# Design review: a nanobody against a Spirochaetota toxin

The starting design is a 116-residue nanobody (VHH) modelled against a toxin from an unclassified member of the Spirochaetota, possibly a single domain of that protein.

Target sequence: MNFDFNKEKNELIDKERGISFYQVIEIISEKGVLLDINHPNPEKFPNQKMFVIEIDHYTYCIPYVINNETYFLKTIYANRNFLYLLKEDANE

Starting nanobody: EVQLQASGGGLVQAGGSLRLSCAASRSSSSIALMGWYRQAPGKQRELVASITSTGHIIYPDSVKGRFAISRDNAENTVYLQMNSLKPEDTAVYYCNTLTDNVRRFWGQGTQVTVSS

The two are predicted to dock like this:
Amino acid sequence: MNFDFNKEKNELIDKERGISFYQVIEIISEKGVLLDINHPNPEKFPNQKMFVIEIDHYTYCIPYVINNETYFLKTIYANRNFLYLLKEDANE
Amino acid sequence: EVQLQASGGGLVQAGGSLRLSCAASRSSSSIALMGWYRQAPGKQRELVASITSTGHIIYPDSVKGRFAISRDNAENTVYLQMNSLKPEDTAVYYCNTLTDNVRRFWGQGTQVTVSS
């Protein structure tokens, strides 16, 4: 898997949220994703998809596009609507 | 291209400590993330710890509280302090880097053996 992203965006997210795309790439590579779905707003973003991953027991969304076999990551944001994916009531 | 030189492995009794170090060679790319992986015979390689140049750290639960990763950005060197070692920590430990243009490079590995 090849990944890329906007470096200025990465610095902003790192400064404001304490998370970087490099860390996201490590998590995707080692743990995988919880979901890989179409972007929830297809009219505005018709060719975007979205990863949902777990970081430190919380769920995060990473919108992306694929260009020339490269996963271009757009942003990183926390989203509580996916916390159900982490619950022990997945009968554990 | 990044070359990695790891050191500090060896044989230690359970409950003991070891410190691994790994220096990355000069590169035209900055090193955004450095880390340690380990592989025991017959098992898949697993992440032990990683740290970004801005200090964000990941530990899996199996080592959390016992291992500590740190890095020296000026020397492109990553360290792993391993405390309270257990026989199940026995493995070959590999250092690893991810450059800012998202290229991954691996070291040769160093053996860590923990006897009871």

Residues are numbered sequentially along each chain, not by an antibody scheme. All structures and binding outcomes here are computer predictions, not measurements.

The nanobody sits mainly on the target's helical stretch from Tyr22 to Glu30. In CDR1, Ala32 and Leu33 rest on target Tyr22, with Leu33 also reaching Glu26. In CDR2, Thr54 and His56 hydrogen bond to target Asp14, and Ile58 lies against target Gln23 and Ile27.

CDR3 meets target Tyr22 through Leu98 and the backbone of Asp100, and target Phe5 through Val102, while its Arg104 forms a salt bridge with Glu26. Framework residues Tyr37 and Leu47 cover target Glu30, and Tyr37 also hydrogen bonds to Glu26. This nanobody is the first working design, the reference that stands until a mutant improves on it.

## 1. I31L/V102G

I31L/V102G is predicted to be strongly deleterious, and the model cannot place the mutant with confidence. Binder Ile31 in CDR1 has no consistent target contact, whereas Val102 in CDR3 lies against target Phe5. Glycine removes that hydrophobic side chain and loosens the loop, a plausible cause, although the replacements are not tested separately.

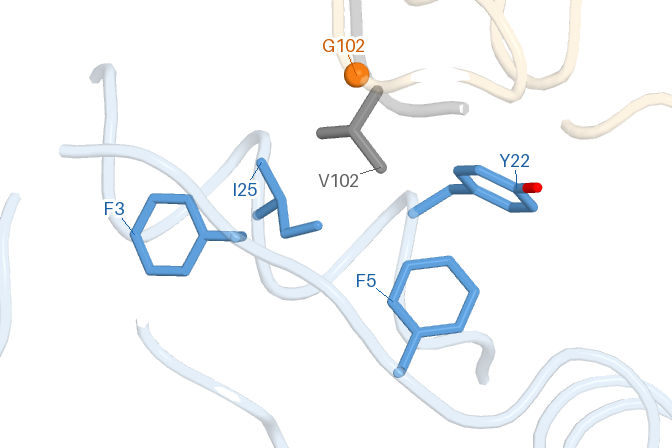
V102G beside target Phe3, Phe5, Tyr22 and Ile25, with the old side chain in gray, the new residue in orange and target residues in blue. Throughout, dashed lines are the polar contacts of just the one model drawn; a bond that most other predictions lack is treated as absent in the text.

## 2. H56Y

With H56Y, the nanobody is much less likely to bind, by the model, and has no reliable pose. Binder His56 hydrogen bonds to target Asp14 and to the backbone of Gly18. Tyrosine's larger ring holds its polar group farther out, and probably cannot reproduce those bonds.

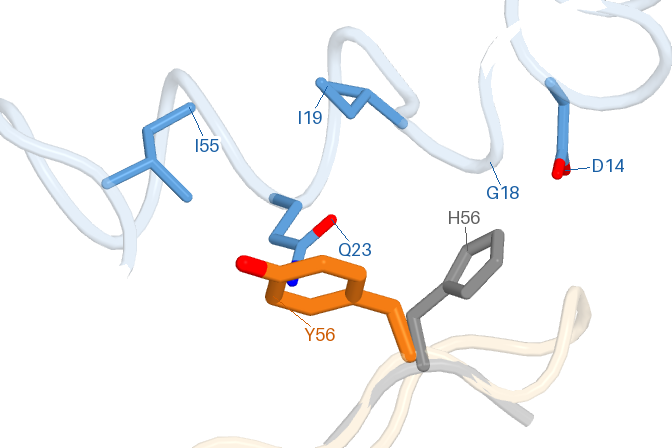
H56Y laid onto the earlier design's pose, with target Asp14, Gly18, Ile19, Gln23 and Ile55.

## 3. T99D

The CDR3 replacement T99D is predicted to be deleterious. Threonine and aspartate alike only graze target Tyr22, and binder Tyr37 actually gains packing against Glu26, so the contacts do not explain the decline. Extra negative charge may be unwelcome near this acidic surface.

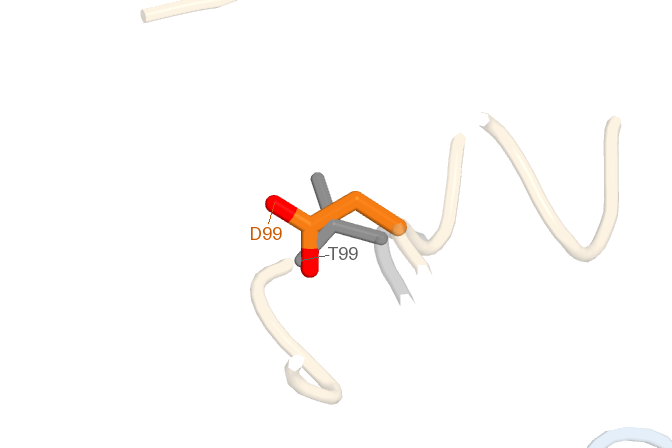
T99D, with no target residue near enough to be drawn.

## 4. R104Q

R104Q is predicted to be about neutral, so the working design keeps arginine. The salt bridge to target Glu26 disappears, but binder Gln104 hydrogen bonds to Glu30, and binder Ser50 picks up a hydrogen bond to Glu26. In this background, an uncharged, flexible hydrogen-bond donor can apparently stand in for the positive charge.

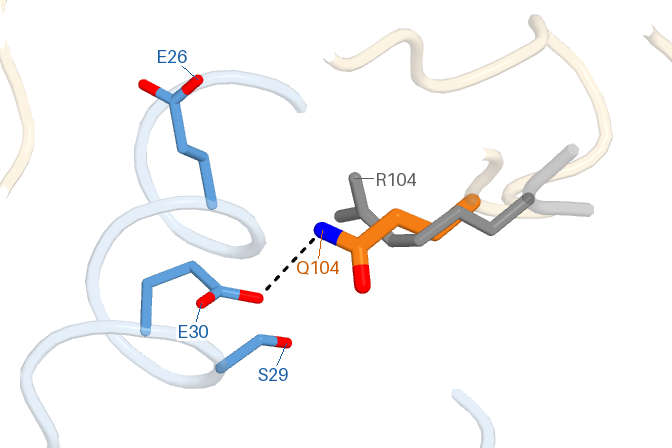
R104Q with target Glu26, Ser29 and Glu30.

## 5. T99I/R104Y

The model makes T99I/R104Y far less likely to bind and finds no convincing placement for it. Binder Thr99 has little direct contact to lose, but Arg104 gives up its salt bridge with target Glu26. A rigid ring may fit beside the glutamate less well than a flexible polar chain, though isoleucine at 99 could also disturb CDR3.

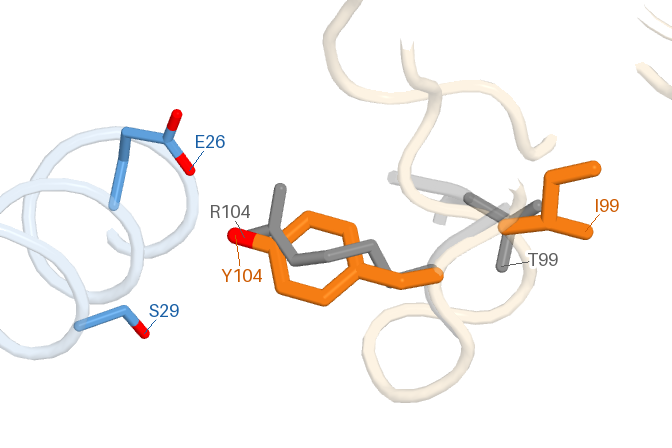
T99I/R104Y laid onto the earlier design's pose, with target Glu26 and Ser29.

## 6. I58L/R104I

I58L/R104I is less likely to bind, by the model. Binder Leu58 keeps target Gln23 but loses Ile27, and Ile104 offers Glu26 only nonpolar contact in place of a salt bridge. CDR3 also loses the Asp100 backbone bond to target Tyr22 and the Val102 contact with Phe5.

Gains elsewhere, including a hydrogen bond from binder Ser50 to target Gln23, evidently fall short. The weakened CDR3 contacts suggest position 104 as the cause, without isolating it.

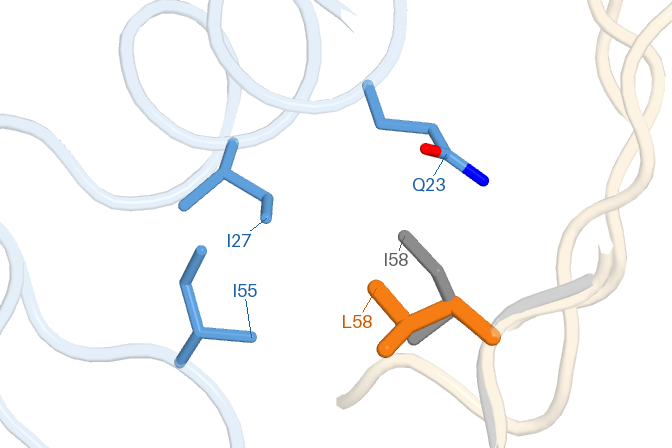
I58L with target Gln23, Ile27 and Ile55, the old binder laid onto the new pose.

## 7. L33Y/I58L

L33Y/I58L is predicted to be beneficial and becomes the working design. Binder Tyr33 keeps leucine's contacts with target Tyr22 and Glu26 and adds Gln23. Its broad ring and polar tip seem suited to this mixed aromatic and polar patch. Binder Leu58 moves from target Gln23 and Ile27 to Ile55, a hydrophobic partner on a strand.

CDR3 gains too: Asn96 hydrogen bonds to target Glu26, Leu98 reaches Ile25, and Arg104 now pairs with Glu30 as well as Glu26. The credit belongs to the two replacements together.

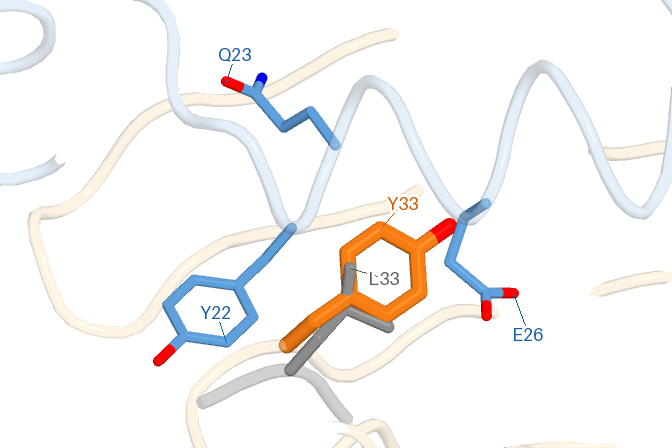
L33Y with target Tyr22, Gln23 and Glu26.

## 8. Y33W

Y33W is predicted to be highly deleterious, leaving no trustworthy pose. Binder Tyr33 sits against target Tyr22, Gln23 and Glu26 at the centre of the site. Tryptophan is bulkier and lacks the hydroxyl, so aromatic character alone appears insufficient.

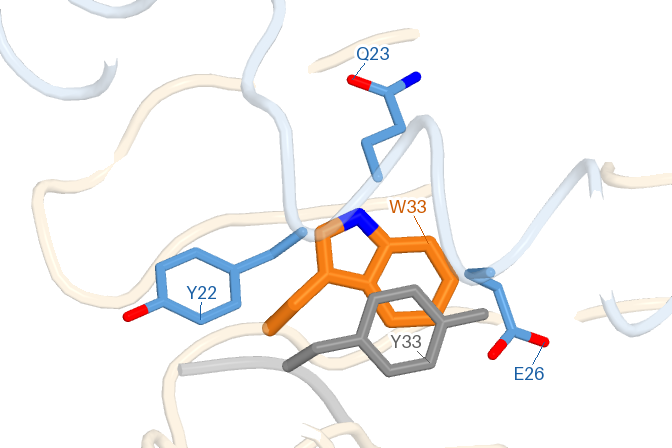
Y33W with target Tyr22, Gln23 and Glu26.

## 9. N101T

N101T leaves the nanobody less likely to bind, by the model. Neither asparagine nor threonine makes a lasting target contact from this CDR3 position, so the contacts offer no explanation. A branched side chain might alter the turn between binder Asp100 and Val102.

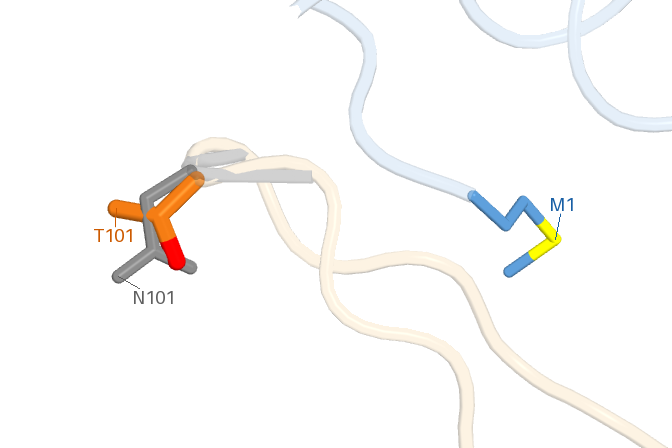
N101T with target Met1.

## 10. T54Q/L58P

The CDR2 mutant T54Q/L58P is predicted to be severely deleterious, and its position on the target is uncertain. Binder Thr54 hydrogen bonds to target Asp14, and the longer glutamine may overshoot that partner. Proline at 58 removes the leucine lying against target Ile55 and restricts the backbone. Either change could be responsible.

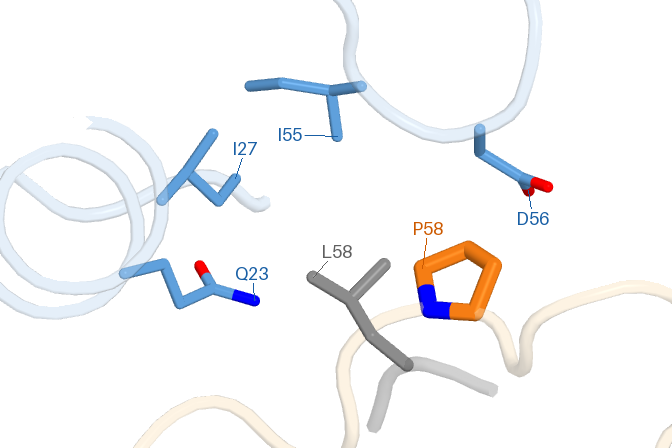
L58P laid onto the earlier design's pose, with target Gln23, Ile27, Ile55 and Asp56.

## 11. Y33W/N96H

By the model, Y33W/N96H is much less likely to bind, with no dependable pose. The mutant replaces both binder Tyr33 on the central helix and Asn96, which hydrogen bonds to target Glu26. Y33W alone already loses the pose, so all this shows about His96 is that it does not rescue tryptophan.

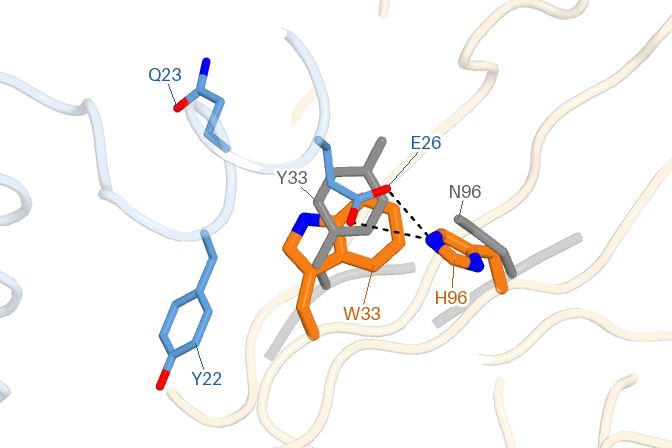
Y33W/N96H with target Tyr22, Gln23 and Glu26.

## 12. R104F

R104F is predicted to be strongly deleterious, and the model settles on no clear binding mode. Binder Arg104 pairs with target Glu26 and Glu30, whereas phenylalanine offers them neither a charge nor a hydrogen-bond donor. This single replacement supports the inference from the tyrosine and isoleucine mutants that the position needs a flexible polar side chain.

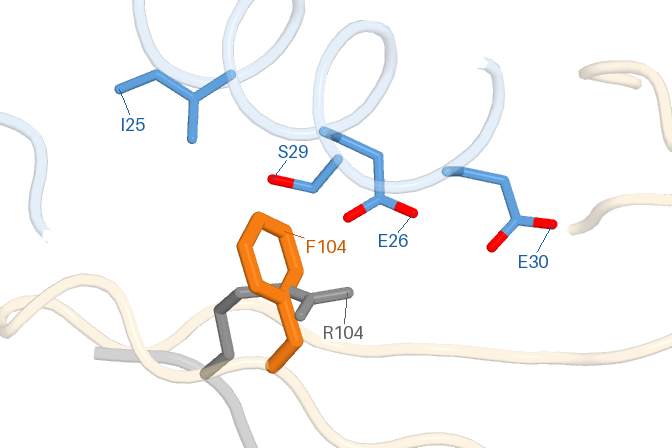
R104F with target Ile25, Glu26, Ser29 and Glu30.

## 13. N96Y/V102Q

N96Y/V102Q is far less likely to bind, by the model, and cannot be docked with confidence. Tyrosine may be too large to preserve the hydrogen bond from binder Asn96 to target Glu26. In the working design, binder Val102 nestles among target Phe3, Phe5 and Ile25, a hydrophobic cluster that probably suits glutamine poorly. The two effects cannot be separated.

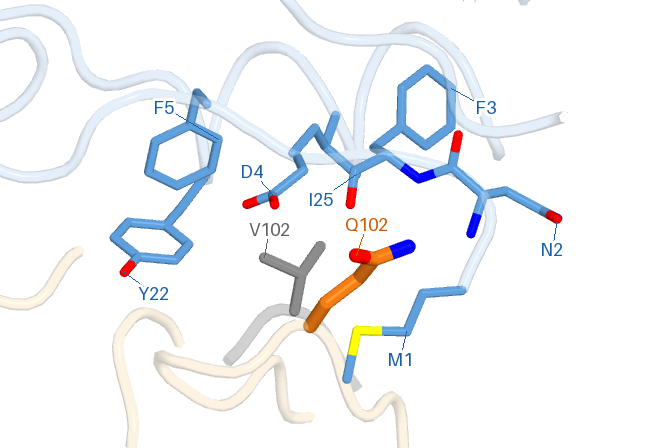
V102Q laid onto the earlier design's pose, with target Met1, Asn2, Phe3, Asp4, Phe5, Tyr22 and Ile25.

## 14. R104K

R104K makes the nanobody more likely to bind, by the model, and is carried into the working design. Binder Lys104 keeps the salt bridges to target Glu26 and Glu30 and adds a hydrogen bond to Ser29. Binder Leu98 also gains contact with Glu26. Lysine's compact charged tip may fit among these polar groups better than arginine's broad, flat one.

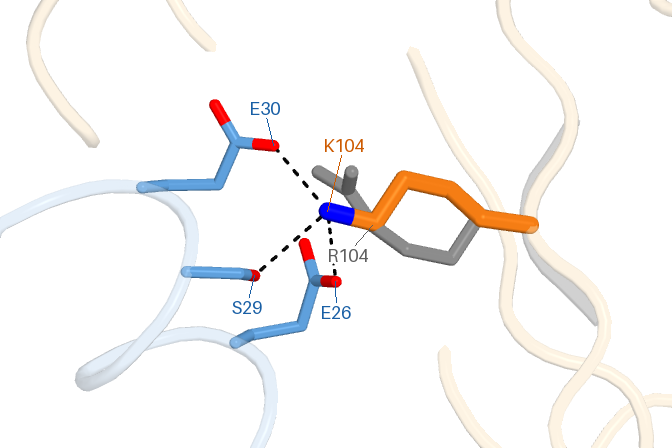
R104K with target Glu26, Ser29 and Glu30.

## 15. Y33L

Y33L, which restores the starting residue, is predicted to be highly deleterious. Leucine still touches target Tyr22, Gln23 and Glu26, but the surrounding interface changes. Binder Asn96 loses its bond to Glu26, Leu98 leaves target Ile25, and framework Asp61 leaves target His57, while binder Leu58 gains Ile27.

This mutant isolates the value of Tyr33 in the current background. Tyrosine seems to set how the nanobody seats on the helix, supporting contacts beyond its own.

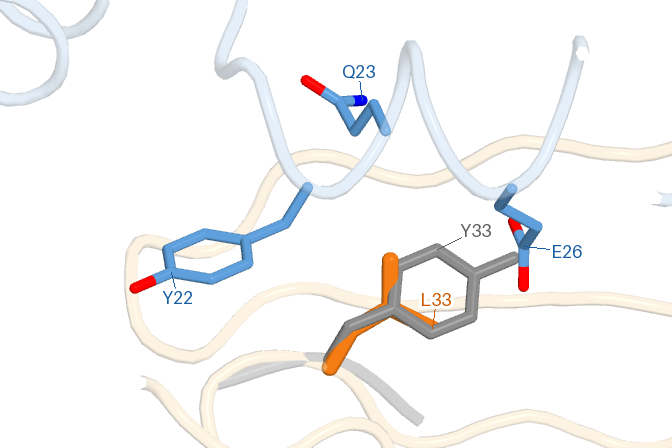
Y33L with target Tyr22, Gln23 and Glu26.

## 16. S28T/H56R

S28T/H56R is predicted to be beneficial, and both replacements enter the working design. Binder position 28 in CDR1 has no regular target contact before or after. At binder position 56, histidine's hydrogen bond to target Asp14 gives way to an arginine salt bridge and a bond to the Asp14 backbone. Arginine also keeps contact with Gly18 and reaches Gln23, although binder Val102 loses target Ile25.

A long, positive side chain beside an aspartate is the likelier source of the gain, but no mutant separates it from Thr28.

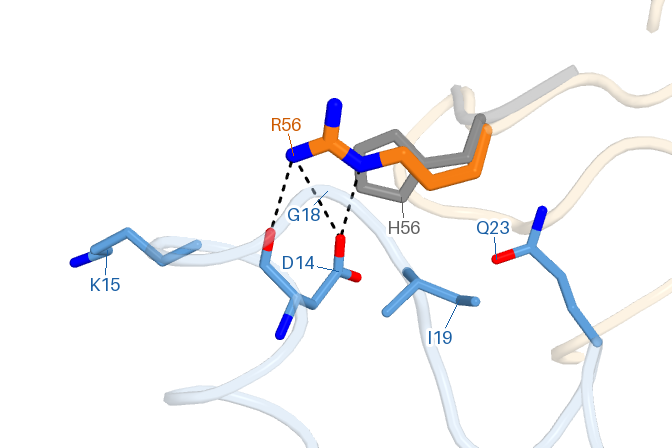
H56R with target Asp14, Lys15, Gly18, Ile19 and Gln23.

## The resulting design

The best design overall carries S28T/L33Y/H56R/I58L/R104K. It is far more likely to bind than the starting nanobody, by the model, and its interface is predicted with confidence.

Final nanobody: EVQLQASGGGLVQAGGSLRLSCAASRSTSSIAYMGWYRQAPGKQRELVASITSTGRILYPDSVKGRFAISRDNAENTVYLQMNSLKPEDTAVYYCNTLTDNVRKFWGQGTQVTVSS

The framework contributes alongside the CDRs. Binder Arg45 forms a salt bridge with target Glu30, and Trp106 lies against the same glutamate. Binder Asp61 hydrogen bonds to target His57, and binder Lys64 pairs with target Asp56.

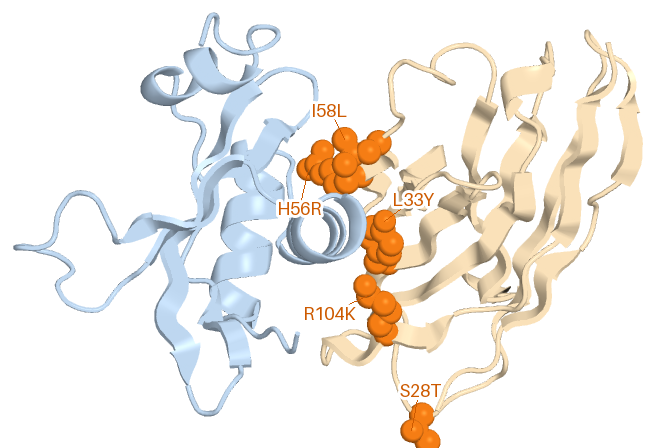
The whole final complex, with the target in pale blue, the binder in pale orange and the side chains that differ from the start as orange spheres.

## What this target wants from a binder

The predictions favor a binder centred on the target helix from Tyr22 to Glu30. Tyrosine is preferred at binder position 33, over both leucine and tryptophan, with Ala32, Leu98 and the Asp100 backbone also engaging target Tyr22.

The target's acidic residues favor hydrogen-bond donors and positive charges. Lysine is the best residue tried at binder position 104, facing Glu26, Ser29 and Glu30, while binder Tyr37 and Asn96 also bond to Glu26. Target Asp14 is well served by binder Thr54 and Arg56. At the edges, the favored design keeps aliphatic side chains: binder Val102 against target Phe3 and Phe5, and binder Leu58 against target Ile55.

The predictions argue against phenylalanine at binder position 104, tyrosine at 56, aspartate at 99 and threonine at 101, the last two showing that residues with little contact can still matter. Tyrosine or isoleucine at 104, glycine or glutamine at 102, rings at 96, glutamine at 54 and proline at 58 also warrant caution, though each is seen only alongside another replacement.